Target, a helix-turn-helix conjugative transposon-like domain-containing protein from Paenibacillaceae: MKERRDSLRVLVAAAQSGDQHALMEIVRRFDPLIKKVKRKMIFQEREDLEQEIVEKLIRVILAYDINVPADFTSFRKCIREFVREAVEIRCPSPEETCP

Starting nanobody, numbered sequentially along its chain: QVQLVESGGGSAQPGGSLRLSCAVSGSNIFILSLGWFRQAPGKQRELVARIRLYNGSTNYADSVKGRFTISRDNGWNTVYLQSNSLKPEDSAVYYCNVRFISQSNLERQEYWGQGTQVTVSS

A model of the two together, with the target as the first chain:
């Protein structure tokens, strides 16, 4: 039984129906990526970057078409690409480069 | 729609304690963080404490570290501020704050409570 992939699909569907705990569980599964990226930033920027990543996660989760097959590879790829972009253009002034 | 209902303000003596509560209700929102800010007369509103939903991490103003504790219930509908060892300089209007993503338009939004007065007598 492919419970892990079905479990993520179930969590996304629940999150899309307003289940805050399901949403938190999905975000928690990205914690290793978030921690890895945070270590590359100075202390003050870590909270801002983490918030941007979490907000992107929420938007991707809510917009995801759960009827698309087969696993969440594209979902994870979307988040990794966003994280890379956010790190590369991160600046101390929101006015200059931050979206 | 989002509602914030604050309670627990009032008067205290120096060294005393107060517990502030903020009940958050609303549909079609995903809470990012809950927090408390305060504003004393003639001063700008300042962060007191914040707790983030996704990892439970907290931030405190330096002036309250070790004295104040932010927490929330398991349902993430209520945030508390346990305010110990109160000083006259803690006197201010305390505002509950919620940051969330609206499910309807996926926009980040921020709501403030009406404020509750905390007064620590000198």
């Amino acid at each position: 039984m492919k419970e892990r992939r079905d479990s993520l699909r179930v969590l996304v569907a629940a999150a899309q129906s307003g289940d805050q705990h399901a949403l938190m569980e999905i975000v928690r599964r990205f914690d290793p990526l978030i921690k890895k990226v945070k270590r590359k930033m100075i202390f003050q920027e870590r909270e801002d970057l983490e918030q941007e990543i979490v907000e992107k996660l929420i938007r991707v989760i809510l917009a995801y078409d759960i009827n698309v097959p087969a696993d969440f590879t594209s979902f994870r790829k979307c988040i990794r690409e966003f994280v890379r972009e956010a790190v590369e253009i991160r600046c101390p002034s929101p006015e200059e480069t931050c979206p | 729609q989002v509602q914030l209902v604050e309670s627990g303000g009032g008067s205290a003596q120096p060294g005393g304690s107060l517990r502030l509560s903020c009940a958050v209700s609303g549909s079609n929102i995903f809470i990012l963080s809950l927090g408390w800010f305060r504003q004393a007369p003639g001063k700008q509103r300042e962060l007191v404490a914040r707790i983030r939903l996704y990892n439970g991490s907290t931030n405190y103003a330096d002036s309250v570290k070790g004295r104040f504790t932010i927490s929330r219930d398991n349902g993430w509908n209520t945030v508390y501020l346990q305010s110990n060892s109160l000083k006259p300089e803690d006197s201010a209007v305390y505002y509950c704050n919620v940051r969330f993503i609206s499910q309807s338009n996926l926009e980040r939004q921020e709501y403030w409570g009406q404020g509750t007065q905390v007064t620590v007598s000198s």

The site lay across the target's helices, where hydrophobic Leu23, Met24, Val27, Val54, Ile58 and Leu62 sat among polar Gln20 and Gln51, acidic Glu47, Glu50 and Glu55, and basic Arg59. The nanobody met it with all three CDR loops. All structures and binding effects described here were computed, and none was measured in a laboratory.

The first design put glycine in place of Leu32 in CDR1, with leucine in place of Ile101 and isoleucine in place of Leu106 in CDR3. Predicted binding was weaker than for the starting nanobody. The CDR3 mutations kept their contacts, but glycine had no side chain to rest against the target's Glu55. The pose shifted, and the binder's Arg52 and Asn55 lost contacts with the target's Glu47 and Glu50.

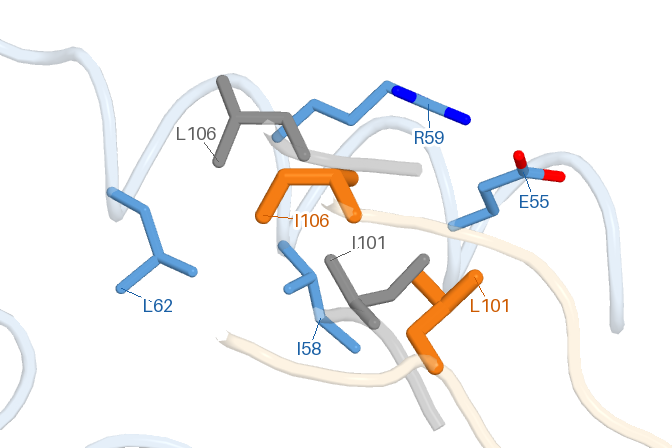
Binder Leu101 and Ile106 near target Glu55, Ile58, Arg59 and Leu62, with old side chains gray, new ones orange and target residues blue. The close-ups each come from a single predicted structure, whose polar contacts are dashed; only those that persist from model to model count as bonds in the text.

Tryptophan in place of Phe30 in CDR1 and phenylalanine in place of Tyr54 in CDR2 left predicted affinity about the same. The larger tryptophan additionally reached the target's Ala15, Asp19 and Ile58, with no net benefit. Phenylalanine kept tyrosine's packing against the target's Val27, Glu50 and Val54, suggesting the hydroxyl was dispensable at this stage.

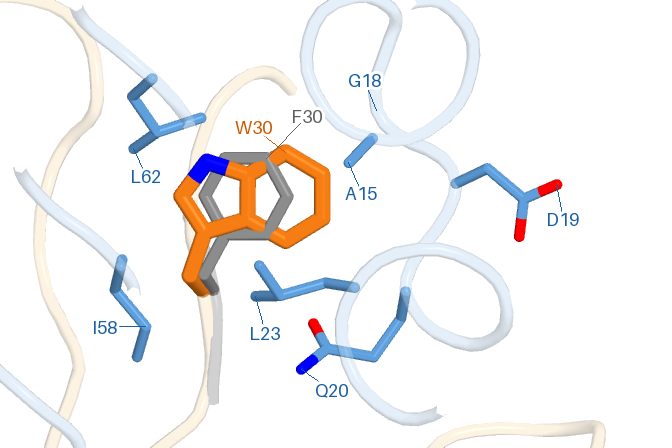
Tryptophan in place of binder Phe30, near target Gln20, Leu23, Ile58 and Leu62.

Glutamate in place of Arg52, phenylalanine in place of Arg99 and asparagine in place of Ile101 were together predicted to impair binding. Reversing the charge at 52 removed a salt bridge to the target's Glu47, while polar asparagine only grazed the target's Ile58, where isoleucine had packed. Phe99 found no lasting partner.

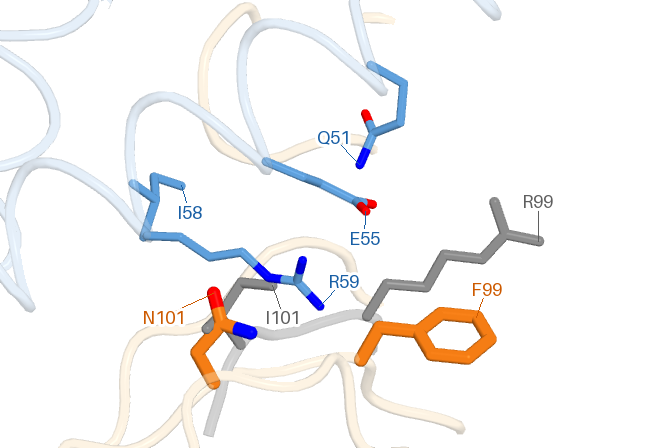
Binder Asn101 and Phe99, with target Gln51, Glu55, Ile58 and Arg59.

With threonine in place of Leu32 and serine in place of Tyr54, predicted affinity decreased. Threonine added a hydrogen bond to the target's Gln51, but serine kept only Val54 of the three target residues the ring had covered. That smaller footprint and the loss of the binder's Arg52 salt bridge probably outweighed the new bond.

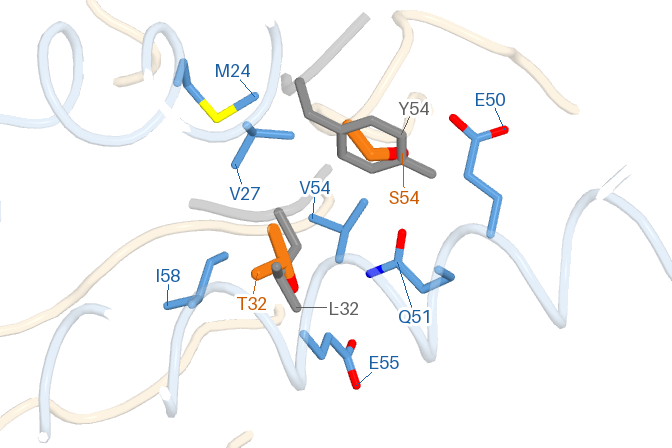
Binder Ser54 and Thr32, with target Val27, Glu50, Gln51, Val54 and Glu55.

Leucine in place of Ile29, phenylalanine in place of Leu53 and valine in place of Asn55 made little difference to predicted binding. The first two positions hardly met the target before or after. Valine traded a hydrogen bond to the target's Glu50 for packing against it. The starting nanobody remained the running best.

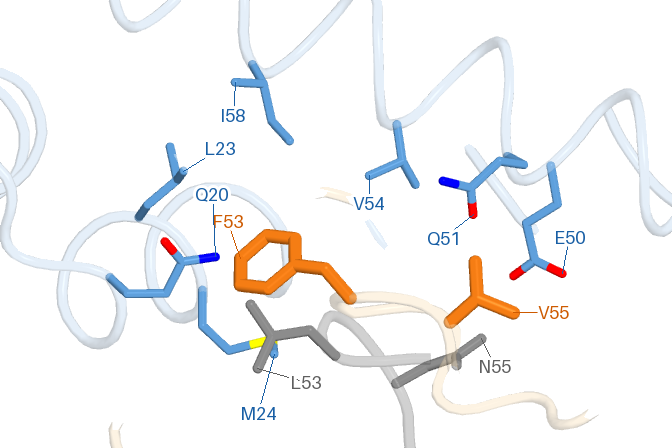
Binder Phe53 and Val55, with target Gln20, Met24 and Glu50.

Phenylalanine in place of Ile101, paired with glycine in place of Leu106, was predicted to improve binding. Isoleucine had touched the target's Glu55 and Ile58, whereas the ring spread over Ile58, Arg59 and Leu62. Glycine gave up Leu62, possibly making room for the ring, but kept the backbone hydrogen bond to Arg59. The binder's Arg52 gained a salt bridge to the target's Glu50, and its Tyr54 reached the target's Asp31 and Ile34. Both mutations were carried forward.

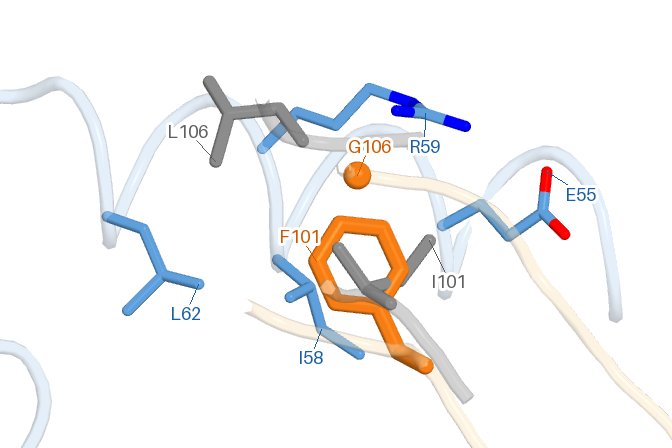
Binder Phe101 and Gly106, with target Glu55, Ile58, Arg59 and Leu62.

The next design had alanine in place of Ile29, isoleucine in place of Phe30 and arginine in place of Glu107, and it was expected to be a stronger binder. Ala29 formed a backbone hydrogen bond to the target's Gln20, while the binder's Ile31 lost one. Ile30 settled against the target's Leu23 and Ile58. Arg107 made no steady contact, though its charge may have suited the acidic surroundings. All three entered the running best, with their separate contributions unknown.

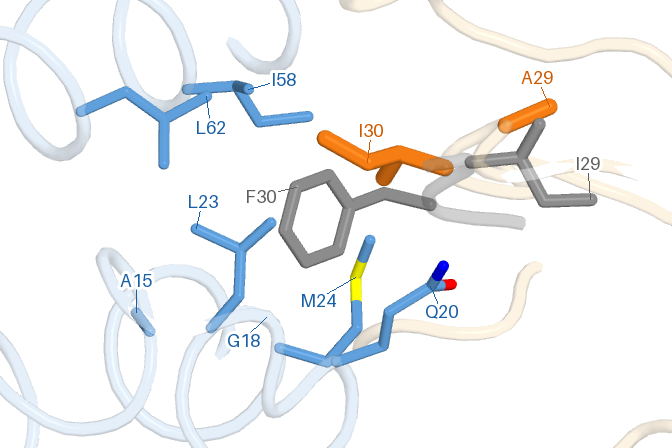
Binder Ile30 and Ala29, with target Gln20, Leu23 and Ile58.

Predicted affinity was roughly unchanged with leucine in place of Ile30 and phenylalanine in place of Arg108. The pose shifted, moving residue 30 onto the target's Gln20 and Met24. Phenylalanine gave up salt bridges to the target's Asp48 and Glu55 but lay against Glu55, Ile58 and Arg59, so packing may have compensated for charge. Neither mutation was kept.

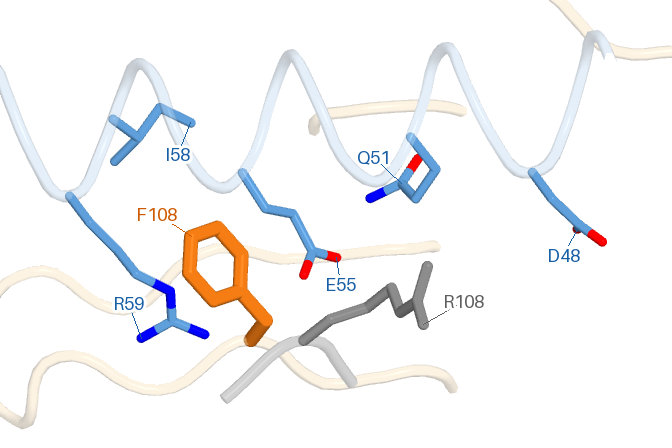
Phenylalanine in place of binder Arg108, with target Asp48, Gln51, Glu55, Ile58 and Arg59.

With asparagine in place of Leu53 and aspartate in place of Glu110, predicted binding was stronger. Asn53 packed against the target's Met24, where leucine had held no steady contact, and residue 110 stayed off the interface. The binder's framework Trp76 let go of the target, while the backbones of Asn28 and Ile31 gained hydrogen bonds to the target's Gln20. Closer seating of CDR1 may explain the gain. This design became the running best.

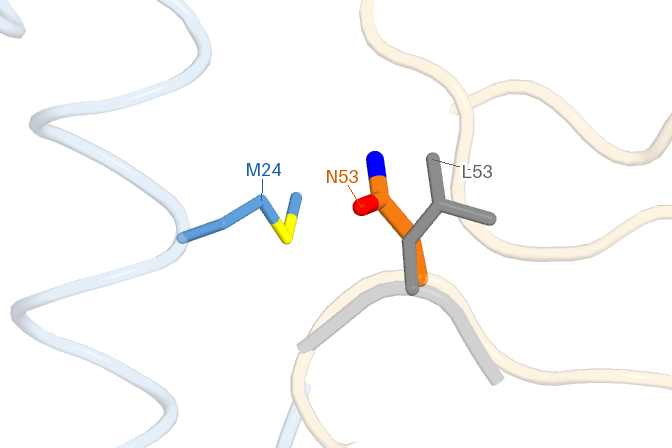
Asparagine in place of binder Leu53, beside target Met24.

Histidine in place of Ile30 and leucine in place of Tyr54 sharply decreased predicted affinity. No reliable pose emerged, so only the old contacts offered clues. Ile30 had packed against the target's Gln20 and Leu23. Tyr54 had covered the target's Val27, Asp31, Ile34 and Val54 and hydrogen-bonded to Glu50, a broad role that leucine seemed unlikely to fill.

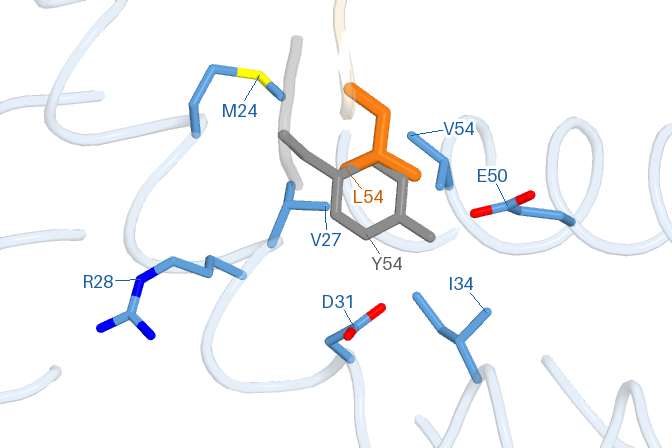
Leucine in place of binder Tyr54, with target Val27, Asp31, Ile34, Glu50 and Val54.

A design with serine in place of Ile30, tyrosine in place of Asn55 and histidine in place of Arg107 was expected to be a much weaker binder. Its placement was also uncertain. The mutations removed a hydrophobic side chain from the target's Leu23 and replaced residues that had been hydrogen-bonded to its Asp31 and salt-bridged to its Glu52. Any of these could have mattered.

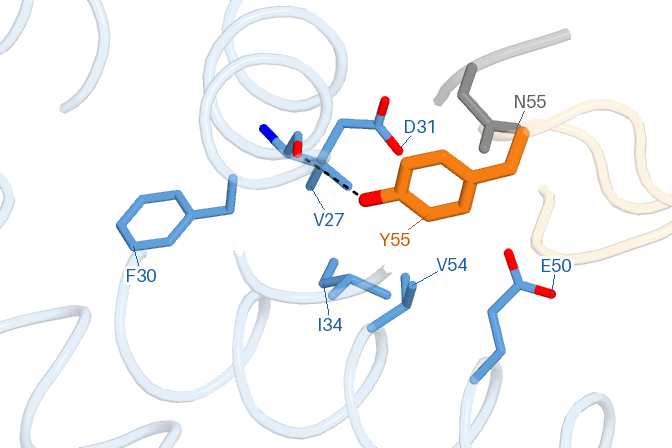
Tyrosine in place of binder Asn55, with target Val27, Asp31, Ile34 and Glu50.

Tyrosine in place of Leu32, lysine in place of Phe101 and tyrosine in place of Arg108 were predicted to impair binding greatly. Both tyrosines found contacts around the target's Gln51. Lysine, however, lost the ring's packing on the target's Ile58 and brought a positive charge close to its Arg59, a plausible source of the damage.

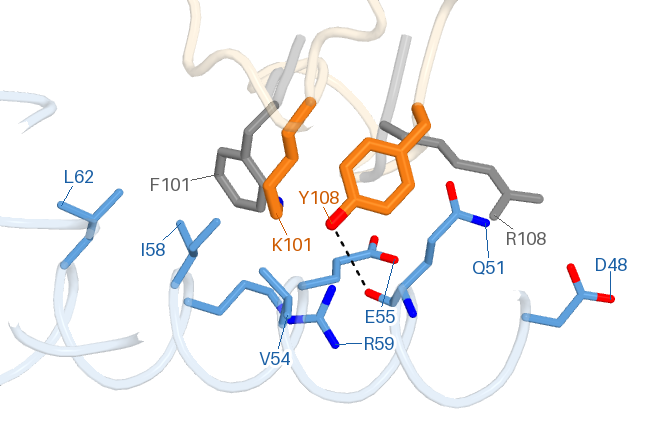
Binder Tyr108 and Lys101, with target Gln51, Glu55, Ile58 and Arg59.

Predicted binding was far weaker with arginine in place of Tyr54, serine in place of Asn55 and aspartate in place of Gly106. The complex could not be modelled with confidence. Arginine might seem suited to the target's nearby Asp31 and Glu50, but much of the surface under Tyr54 was hydrophobic and probably preferred a ring.

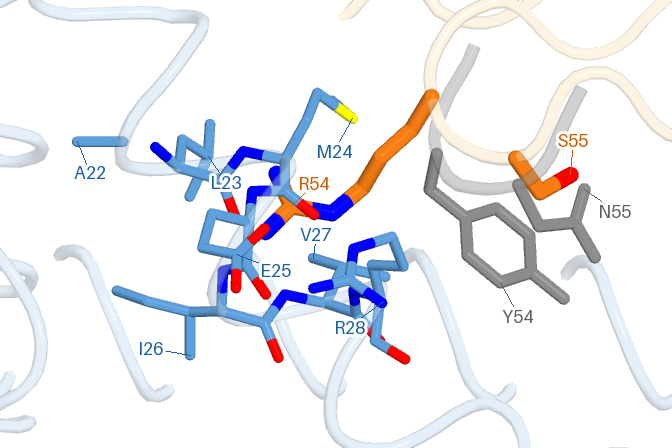
Binder Arg54 and Ser55, laid onto the earlier design's pose, with target Ala22 through Arg28.

For glycine in place of Asn55 with proline in place of Gln103, predicted affinity decreased steeply. Proline kept the contact with the target's Leu62 and added a backbone hydrogen bond to Arg59. Glycine lost the bond to the target's Asp31, and the binder's Arg52 and Tyr54 both lost polar contacts with the target's Glu50. Disruption of this CDR2 network may have been responsible.

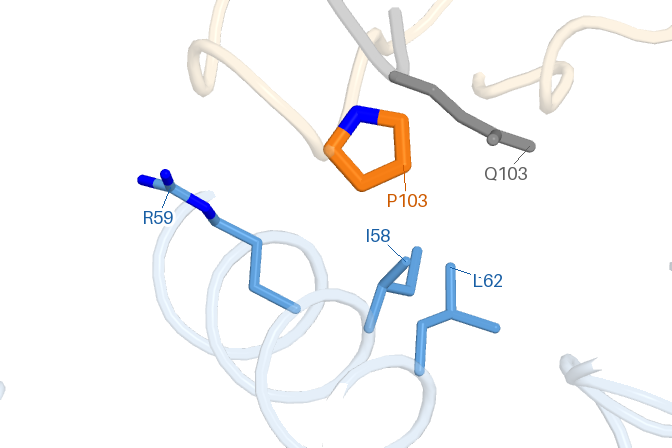
Proline in place of binder Gln103, with target Ile58, Arg59 and Leu62.

Glycine in place of Asn28, isoleucine in place of Ala29 and valine in place of Asn53 gave weaker predicted binding. Valine still packed on the target's Met24, and Ile29 kept its backbone bond to the target's Gln20. Binder residues 28 and 31 lost theirs, which suggested a looser CDR1.

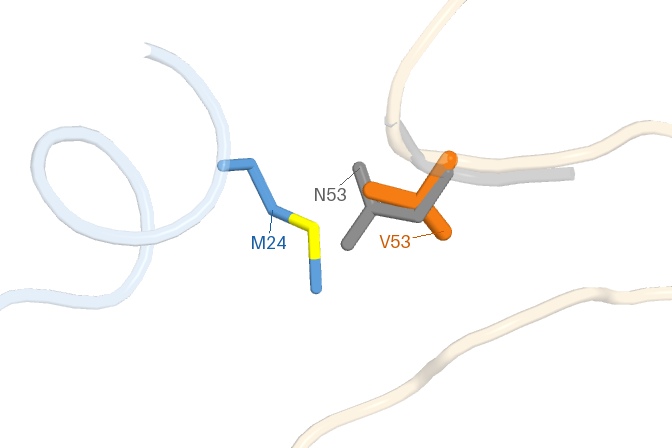
Valine in place of binder Asn53, beside target Met24.

Phenylalanine in place of Tyr54, together with arginine in place of Phe101, was predicted to impair binding severely. There was no trustworthy pose. Since Phe54 had been tolerated earlier and the design with Lys101 had fared badly, a positive charge near the target's Arg59 was the likelier cause. However, the tyrosine hydroxyl had since gained a bond to the target's Glu50, so its removal could also have counted.

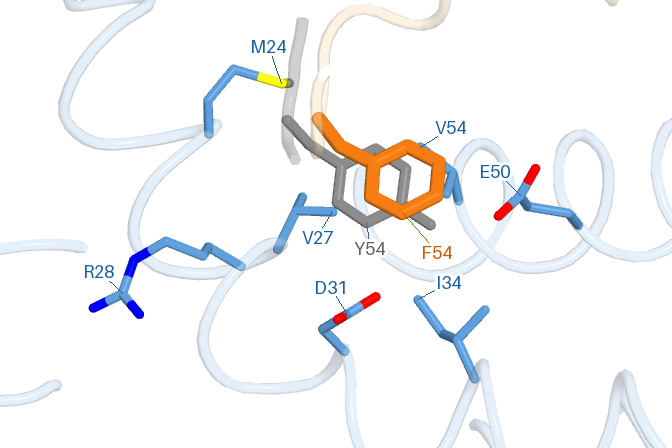
Phenylalanine in place of binder Tyr54, with target Val27, Asp31, Ile34, Glu50 and Val54.

With lysine in place of Ser57 in CDR2 and tyrosine in place of Arg99 in CDR3, the nanobody was expected to be a far weaker binder. Tyrosine turned a glancing contact with the target's Gln51 into packing and a hydrogen bond. Lysine, though, sat close to the target's Lys38, where repulsion was likely, and the binder's Asn28, Ile30 and Asn53 lost contacts with the target's Gln20 or Met24.

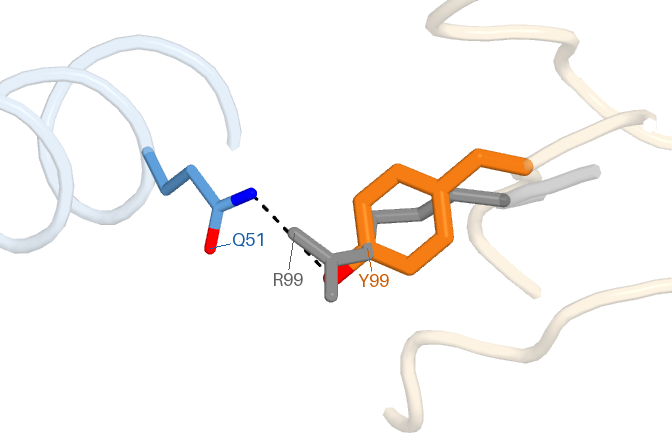
Tyrosine in place of binder Arg99, beside target Gln51.

Serine in place of Arg52 and aspartate in place of Asn55 decreased predicted affinity. Serine abandoned the salt bridges to the target's Glu47 and Glu50. Aspartate gained one to the target's Lys35 but sat near its acidic Asp31 and Glu50, probably a poor exchange even with the binder's Arg99 now reaching the target's Glu47.

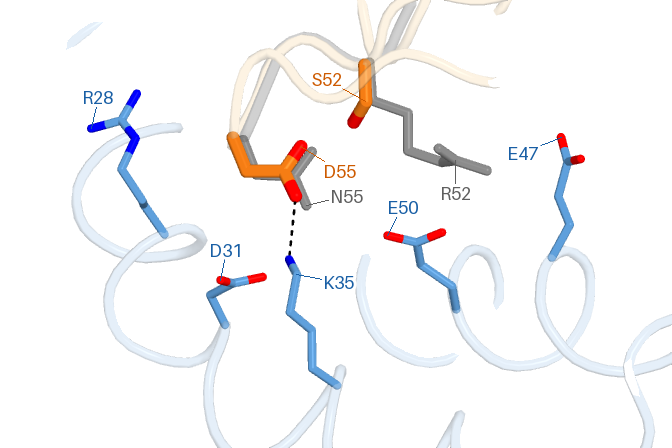
Binder Asp55 and Ser52, with target Asp31, Lys35, Glu47 and Glu50.

The best design overall carried Ala29, Ile30, Asn53, Phe101, Gly106, Arg107 and Asp110. Its predicted binding was much stronger than the starting nanobody's, and its interface was modelled with confidence.

Final sequence: QVQLVESGGGSAQPGGSLRLSCAVSGSNAIILSLGWFRQAPGKQRELVARIRNYNGSTNYADSVKGRFTISRDNGWNTVYLQSNSLKPEDSAVYYCNVRFFSQSNGRRQDYWGQGTQVTVSS

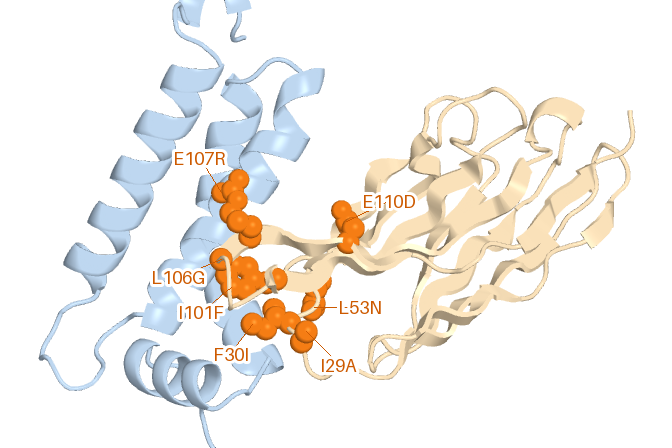
The whole final complex, with the target pale blue, the binder pale orange and side chains that differ from the start as orange spheres.

Because mutations always came in groups, preferences at single positions remained inferences. In CDR1, the predictions favored backbone hydrogen bonds to the target's Gln20 and a hydrophobic residue 30 near its Leu23. In CDR2, they favored Arg50 and Arg52 facing the target's acidic Glu47 and Glu50, Asn53 against its Met24, an aromatic residue 54 over its Val27, Ile34 and Val54, and Asn55 bonded to its Asp31. In CDR3, they favored Phe101 against the target's Ile58 and Arg59, paired with Gly106, whose backbone bonded to that arginine. Arg107 could pair with the target's Glu52, while position 108 appeared to accept arginine or phenylalanine.

The predictions argued against polar side chains at binder position 30, losing the ring at 54 or the arginine at 52, and acidic residues beside the target's Glu47 and Glu50. They also disfavored positive charge at binder positions 101 and 57, close to the target's Arg59 and Lys38.